Changing a nanobody against a DUF6883 domain-containing protein

The target is a DUF6883 domain-containing protein from Imperialibacter.

Target sequence: MKVIVEKEKITRYLLNTDHPDGSSKAYFFIKHGFQVNHWKAFENALLAHFEQFQSSNAQEITPFGLKYILTGYIETPNGESVLIKSVWFKEKEANFLKLVTAYPY

Starting nanobody, numbered sequentially along the chain: QVQLQESGGGVVGPGGSLRLACAFSGRTSDISGIAWFRQTPGEERDFVAAIYLSSGSTSYGDFVEGRFTITRDNAKNTVNLQMNFLKPEDTADYYCAANLLDSGRGVEIYWGQGTQVTVSS

In silico complex, binder last:
């Protein structure tokens, strides 16, 4: 099963300090060294976080598919491991799972 | 933040046809899929059909057996359910639902108020 973090989720929301709903999340991740012009580093950190903590997830069945909530550390460019929650969704019948959001825990 | 309005329900004889429409408005950019469900009193909602908006993929409940077709009209922000060869057991309230993958709110499902379909002899 493929795990996807969309570029636009990173650049338009998670690292976008001007986003009306997400600026506090963006400030947190930027404080720990993530940069919008190096969005691939954040993508890779989120994918590694998923791989490491997927077995400890909380699953929720919904009419449209499965919601996964992971609590676990993400490795940051500043060399710190910080605790986050991440939300992922697998649409019914899809063979991929994609990031919905992430935030400090 | 997303509004859904169903239309097109009514009374029809066995073997007849109806076309349901689900109009969606509001913050529609985060909608990942639109689905139809149906419910009879005292029972759980049954999955009827879904269309996933980015891929155009569709899926149907087993009881549909090729009789229904779900389609999207991008120009009107509507999803339609064409229902053919209707049977008395298709009698139910039909609900439109939208699945949102919202960066701020997470995964959310919005439901319409329903439209009644009655198939009677």
């Amino acid at each position: 099963m493929k795990v996807i973090v969309e570029k636009e989720k990173i650049t338009r929301y998670l690292l976008n300090t001007d986003h009306p709903d997400g600026s506090s999340k963006a400030y947190f991740f930027i404080k720990h060294g993530f940069q919008v012009n190096h969005w691939k580093a954040f993508e890779n950190a989120l994918l590694a976080h998923f791989e490491q903590f997927q077995s400890s997830n909380a699953q929720e069945i919904t009419p449209f598919g499965l919601k996964y909530i992971l609590t676990g550390y993400i490795e940051t460019p500043n060399g710190e491991s910080v605790l986050i929650k991440s939300v992922w969704f697998k649409e019914k019948e899809a063979n991929f799972l994609k990031l919905v959001t992430a935030y400090p825990y | 933040q997303v509004q859904l309005q169903e239309s097109g329900g009514g009374v029809v004889g066995p073997g007849g046809s109806l076309r349901l429409a689900c109009a969606f408005s509001g913050r529609t950019s985060d909608i990942s899929g639109i689905a139809w469900f149906r419910q009879t009193p005292g029972e759980e909602r049954d999955f009827v059909a879904a269309i996933y908006l980015s891929s155009g993929s569709t899926s149907y409940g087993d009881f549909v057996e090729g009789r229904f077709t779900i389609t999207r009209d991008n120009a009107k922000n509507t999803v339609n359910l064409q229902m053919n060869f209707l049977k008395p057991e298709d009698t139910a309230d039909y609900y439109c639902a939208a699945n949102l993958l919202d960066s701020g709110r997470g995964v959310e499902i919005y439901w319409g108020q329903g439209t009644q379909v009655t198939v009677s002899s």

All structures and binding effects here come from computer prediction, not from laboratory measurement.

Trial 1 combines S59D and V107T. In CDR2, Ser59 grazes target Glu93, while Val107 in CDR3 packs against target Lys67, Phe89 and Val100. The predicted consequence for complex formation is a loss, so the starting nanobody remains the working design. Thr107 hydrogen-bonds to target Lys67 but gives up Phe89, and Asp59 sits near the like charge of Glu93. Either repulsion or poorer hydrophobic packing could be responsible.

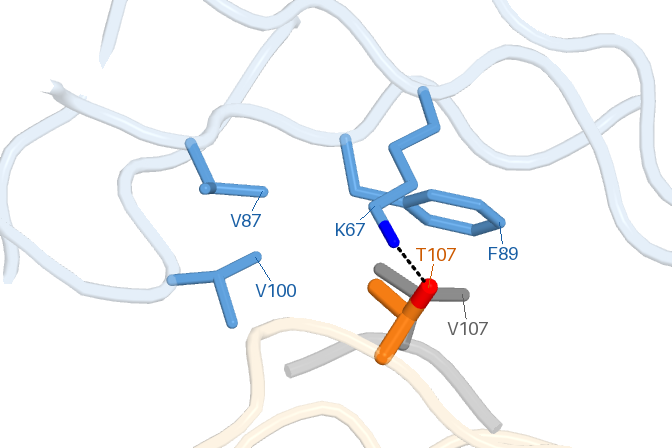
V107T beside target Lys67, Phe89 and Val100, with the old side chain gray, the new one orange and target residues blue. Each close-up shows one of several predicted models, with close polar atoms joined by dashes; the text follows the consensus of the predictions, so the two can differ.

Trial 2 makes Y52L, A97M and D102M. Tyr52 in CDR2 rests on target Phe64 and Glu91. In CDR3, Ala97 also meets Phe64, and Asp102 brushes target Val100. As modeled, the trio appears to impair binding severely and is dropped. No reliable pose emerges, so I can only guess that losing a ring and enlarging the alanine spoil the fit around Phe64.

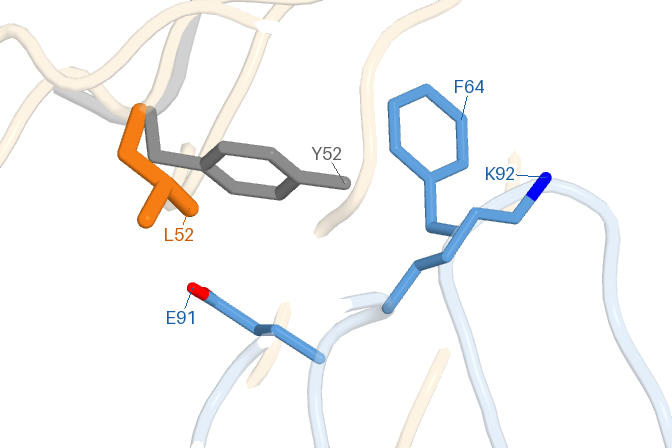
Y52L laid onto the earlier pose, with target Phe64, Glu91 and Lys92.

Trial 3 changes CDR3 with D102Q, S103R and I109R. Asp102 hardly contacts the target, but Ser103 hydrogen-bonds to target Lys9 and, through backbone bonds, to Tyr13, Lys25 and Thr101. Ile109 lies against target Pro63 and Phe64. Here's what the set does: it sharply lowers predicted affinity and is discarded. The pose is uncertain, though one arginine near lysines and another on a nonpolar patch both seem unfavorable.

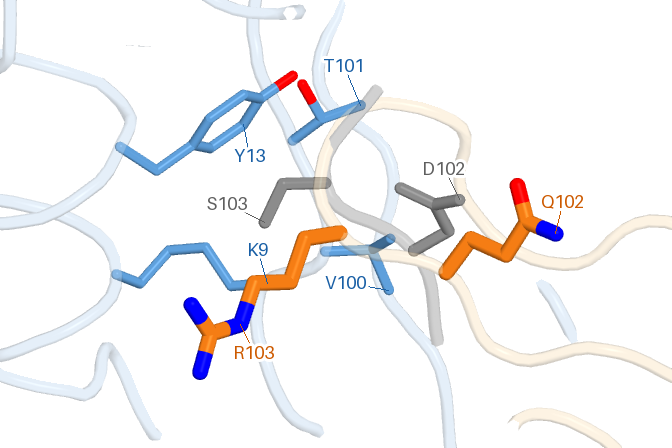
S103R and D102Q with target Lys9, Tyr13, Val100 and Thr101.

Trial 4 is L101Y alone, replacing a CDR3 leucine that packs on target Phe89 and Val100. The computed result is a large loss, and leucine stays. There is no dependable pose to inspect, but the rigid, hydroxyl-bearing ring may not fit where a branched aliphatic chain does.

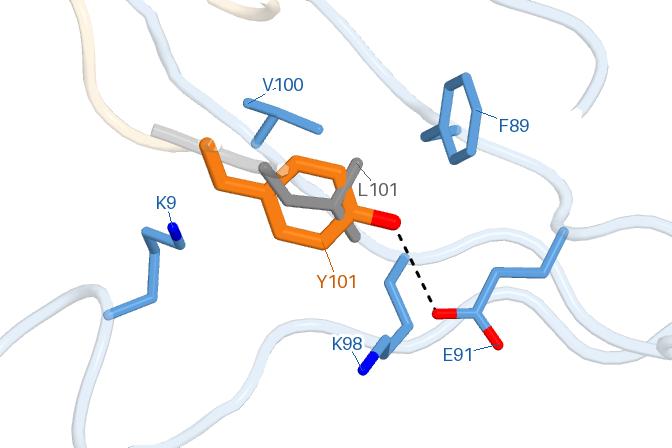
L101Y with target Lys9, Phe89 and Val100.

Trial 5 is V107M, replacing the valine that touches target Lys67, Phe89 and Val100. In the model it appears to enhance binding, and this becomes the working design. Met107 keeps Lys67 and Phe89 and reaches target Thr62, probably because a longer, flexible nonpolar chain covers this surface better. Other contacts shift too. Binder Phe47 and Tyr52 engage target Lys92, while binder Ser103 loses its bonds to target Lys9 and Tyr13.

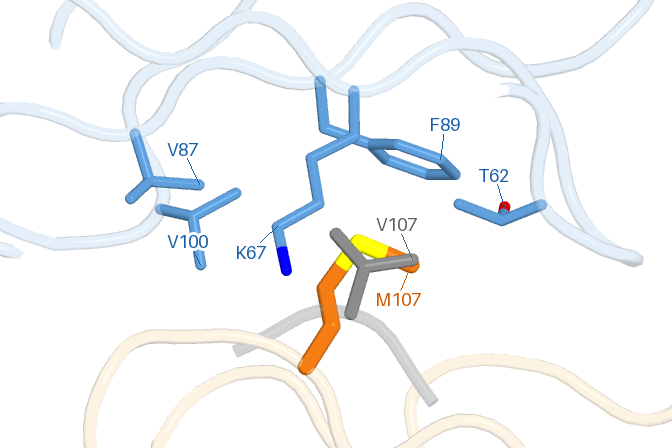
V107M with target Thr62, Lys67, Phe89 and Val100.

Trial 6 brings A97F, D102F and M107L. Ala97 touches target Phe64, Asp102 now forms a salt bridge with target Lys9 and leans on Tyr13, and Met107 covers target Thr62, Lys67 and Phe89. Together they cut predicted affinity steeply, so none is kept. The model cannot place the nanobody with confidence. Crowding at 97 and the missing salt bridge are plausible causes, and leucine cannot be judged separately.

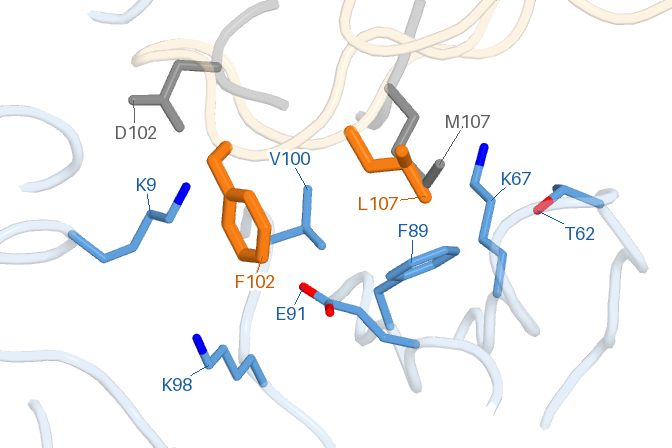
M107L and D102F with target Lys9, Thr62, Lys67 and Phe89.

Trial 7 pairs G33A in CDR1 with N99F in CDR3. Gly33 skims target Phe64, and Asn99 packs against it. The predicted effect on the complex is a heavy loss, and the pair is set aside. No convincing pose results. Both changes add bulk around the same target ring, where space may be short.

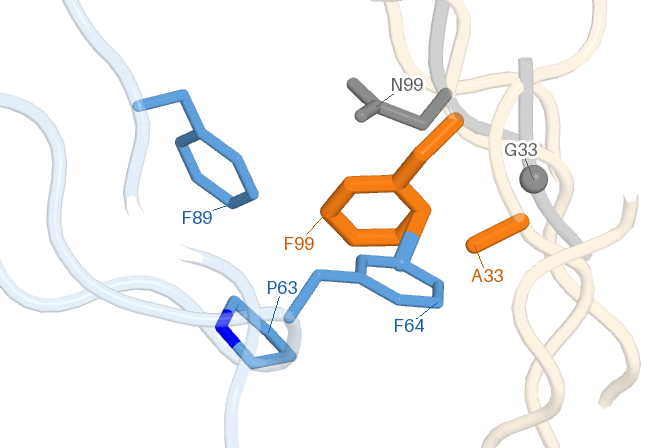
N99F and G33A with target Pro63, Phe64 and Phe89.

Trial 8 makes L100V and G104E in CDR3. Leu100 has no lasting target contact, and Gly104 bonds through its backbone to target Lys25. The modeled pair appears to strengthen binding, and both changes join the working design. Val100 of the binder stays off the target, Glu104 keeps the backbone bond, and Ser103 regains its bond to target Tyr13. The changed side chains add no contacts to explain this, though either might steady the loop.

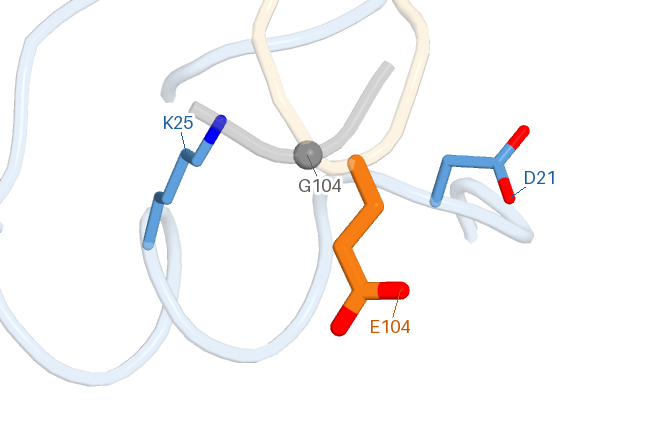
G104E with target Asp21 and Lys25.

Trial 9 combines Y52Q, A97D and G106T. Tyr52 packs on target Phe64 and Glu91 and hydrogen-bonds to the backbone of Phe64 and Lys92. Ala97 meets Phe64, and Gly106 in CDR3 lightly touches target Tyr13, Lys25, Val100 and Thr101. This combination greatly lowers predicted affinity and is rejected. With no trustworthy pose, my suspects are the missing aromatic ring and a charge placed against Phe64.

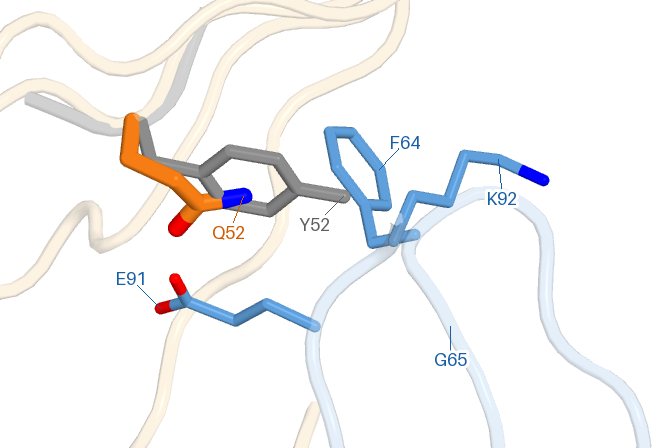
Y52Q laid onto the earlier pose, with target Phe64, Glu91 and Lys92.

Trial 10 makes L101M, D102N and R105E in CDR3. Leu101 now just grazes target Lys9, Asp102 pairs with that lysine and packs on target Tyr13, and Arg105 brushes target Lys25 and Thr101. The computed consequence is a gain, and all three carry forward. Met101 packs on target Val100, Asn102 hydrogen-bonds to Lys9 while keeping Tyr13, and Glu105 remains peripheral. Added packing or less positive charge near Lys25 may help, but the credit cannot be divided.

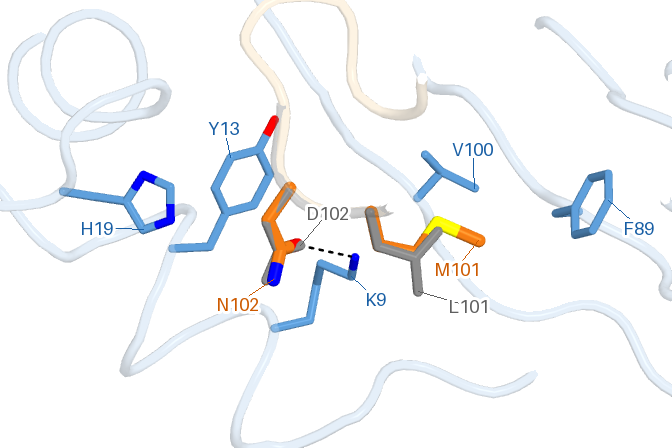
D102N and L101M with target Lys9, Tyr13 and Val100.

Trial 11 tries N99A, N102D and I109E. Asn99 touches target Phe64, Asn102 holds target Lys9 and Tyr13, and Ile109 covers target Pro63 and Phe64. As modeled, these appear to weaken binding and are not retained. Asp102 restores the salt bridge, and Ala99 and Glu109 keep their predecessors' partners. A carboxylate on the nonpolar Pro63 and Phe64 surface may cost more than the salt bridge returns.

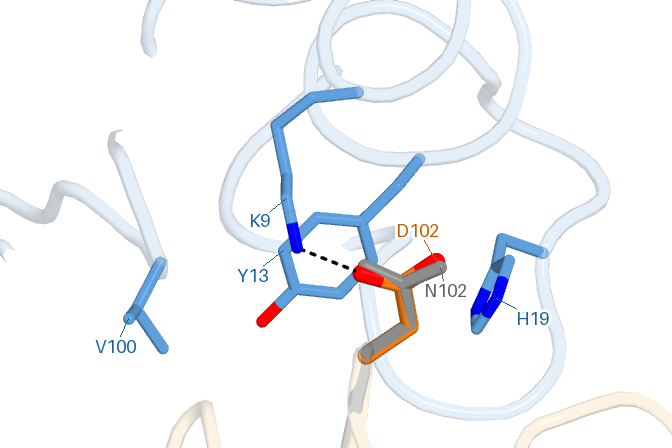
N102D with target Lys9, Tyr13 and Val100.

Trial 12 pairs N99V with I109Y, replacing two residues that rest on target Phe64, with Ile109 also on Pro63. Predicted affinity falls, leaving the working design as it is. Both new side chains keep those contacts and Tyr109 adds target Thr62, but binder Met101 loses target Val100. The altered shapes may nudge CDR3 out of its preferred position.

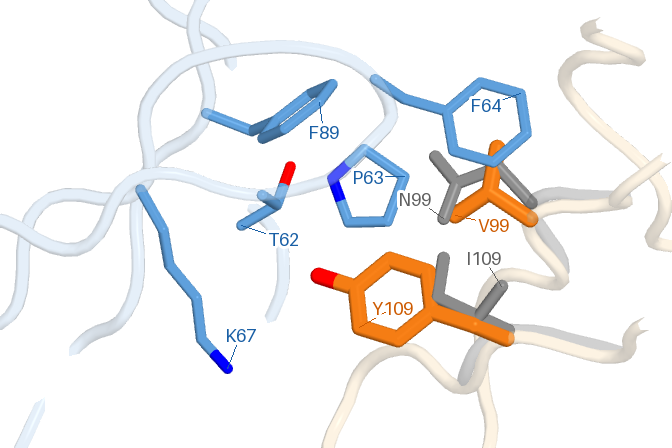
I109Y and N99V with target Thr62, Pro63 and Phe64.

Trial 13 is E104Q, at a residue whose backbone bonds to target Lys25. The predicted consequence for the complex is essentially no difference, so Glu104 stays. Gln104 makes the same bond, suggesting that the negative charge contributes little even with a lysine nearby.

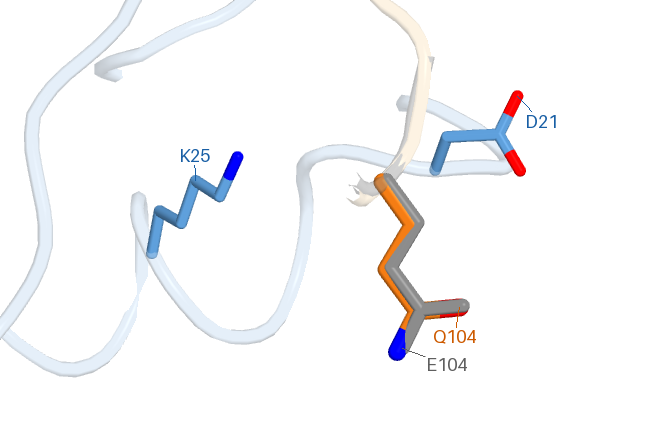
E104Q with target Asp21 and Lys25.

Trial 14 combines S59D and I109F. Ser59 now packs on target Lys92 and hydrogen-bonds to Glu93, while Ile109 sits on target Pro63 and Phe64. In the model the pair appears to impair binding and is dropped. Phe109 adds target Thr62, but Asp59 trades a hydrogen bond for likely repulsion from Glu93, and binder Tyr52 loses its bond to Lys92. This echoes trial 1, although neither trial isolates S59D.

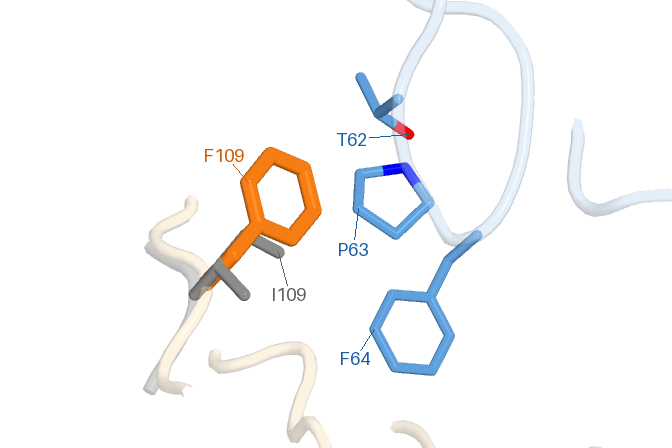
I109F with target Thr62, Pro63 and Phe64.

Trial 15 is N99K, replacing the asparagine against target Phe64. Here's what it does: it lowers predicted affinity drastically, so Asn99 stays. Lys99 gains target Phe89 and a salt bridge to Glu91, yet binder Tyr52 loses its packing and hydrogen bond with Phe64, and binder Phe47 leaves target Lys92. The long chain apparently disturbs more valuable neighboring contacts.

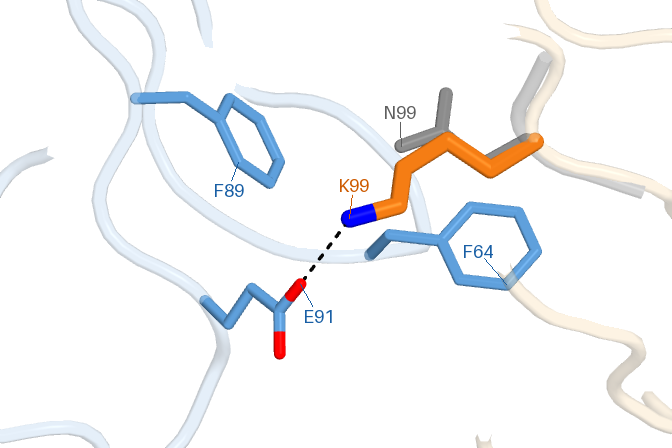
N99K with target Phe64, Phe89 and Glu91.

Trial 16 is N102S. Asn102 hydrogen-bonds to target Lys9 and packs on Tyr13. The computed outcome is a major loss, and the change is discarded. Ser102 scarcely reaches Lys9 and leaves Tyr13, while binder Tyr52 loses its bond to target Lys92. Serine is polar too, but seems too short to serve both partners.

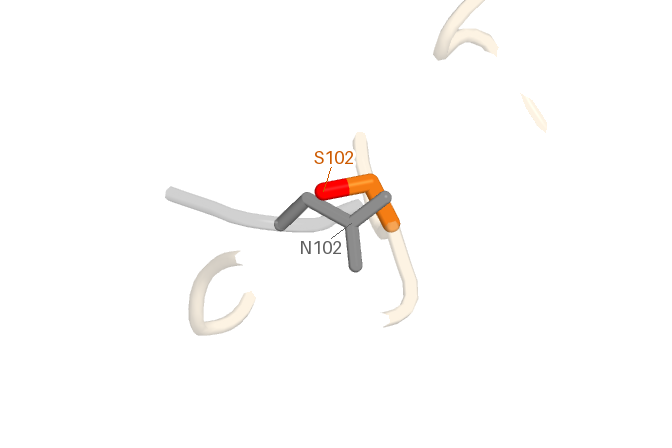
N102S, with the old binder laid onto the new pose.

Trial 17 is E104A, again at the backbone contact with target Lys25. As modeled, it appears to leave binding about the same, and Glu104 is retained. Ala104 preserves the bond, so trimming the side chain to a methyl group seems to remove nothing important.

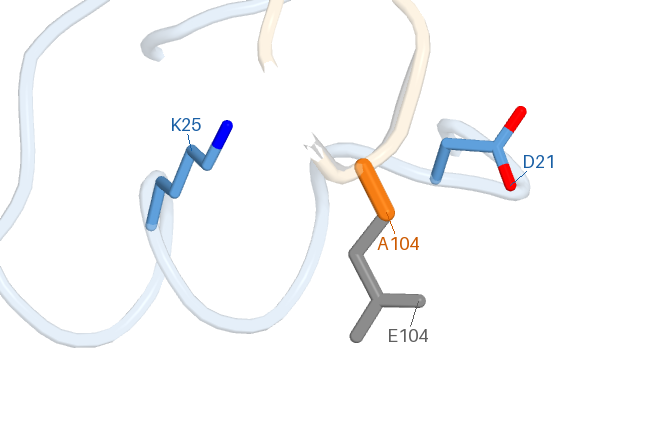
E104A with target Asp21 and Lys25.

Trial 18 makes R27G, N102S and G106A. Arg27 in CDR1 forms a salt bridge with target Asp21, Asn102 engages target Lys9 and Tyr13, and Gly106 brushes the surface around target Val100. The set lowers predicted affinity sharply and is not kept. Gly27 and Ala106 have no stable target contact, Ser102 only grazes Lys9, and binder Glu104 loses its bond to target Lys25. N102S alone is comparably damaging, so the other two cannot be judged.

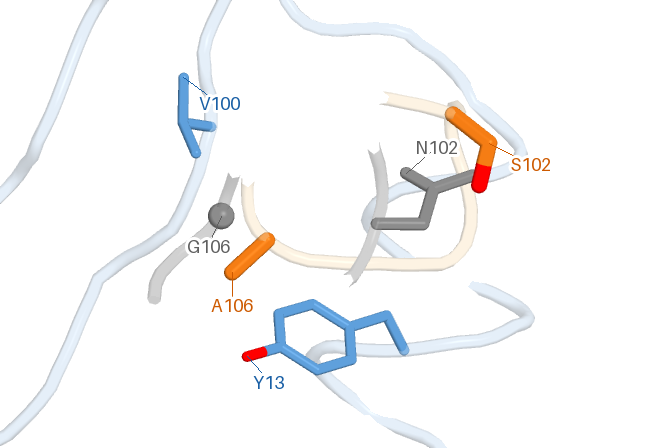
N102S and G106A near target Tyr13 and Val100, with the old binder laid onto the new pose.

The best design overall comes from trial 10 and carries L100V, L101M, D102N, G104E, R105E and V107M. It is predicted to bind far better than the start, with a confidently modeled interface.

Final sequence: QVQLQESGGGVVGPGGSLRLACAFSGRTSDISGIAWFRQTPGEERDFVAAIYLSSGSTSYGDFVEGRFTITRDNAKNTVNLQMNFLKPEDTADYYCAANVMNSEEGMEIYWGQGTQVTVSS

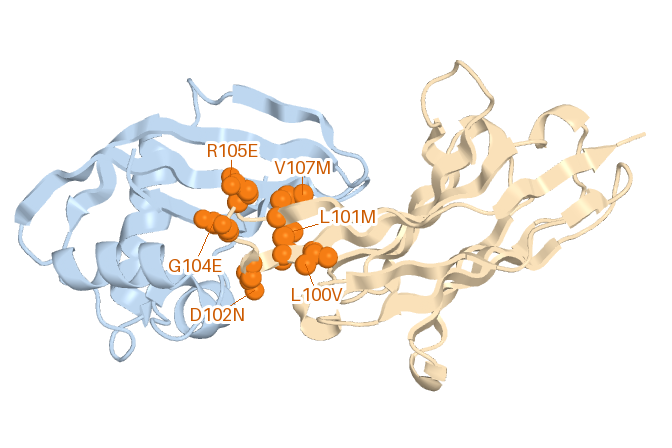
The final complex, with the target pale blue, the binder pale orange and side chains that differ from the start as orange spheres.

The predictions favor a close fit around target Pro63 and Phe64, supplied by binder Ala35, Phe37, Tyr52, Ala97, Asn99, Ile109 and Trp111. They point to keeping an aromatic at 52, small or compact residues at 97 and 99, and an aliphatic chain at 109, though most of that evidence comes from combined changes. Against target Lys67, Phe89 and Val100, they favor flexible nonpolar chains: methionine at 107 helps on its own, and methionine at 101 belongs to a favorable set.

On the polar side, the models favor asparagine at 102, long enough to reach both target Lys9 and Tyr13, plus backbone bonds from binder 103 and 104 to Tyr13 and Lys25. Glutamate, glutamine and alanine serve about equally at 104. Binder Ser59 and Arg27 provide partners for target Glu93 and Asp21. The predictions argue against lysine at 99, tyrosine at 101 and serine at 102, and more tentatively against an acid at 59 or added charge and bulk around target Phe64.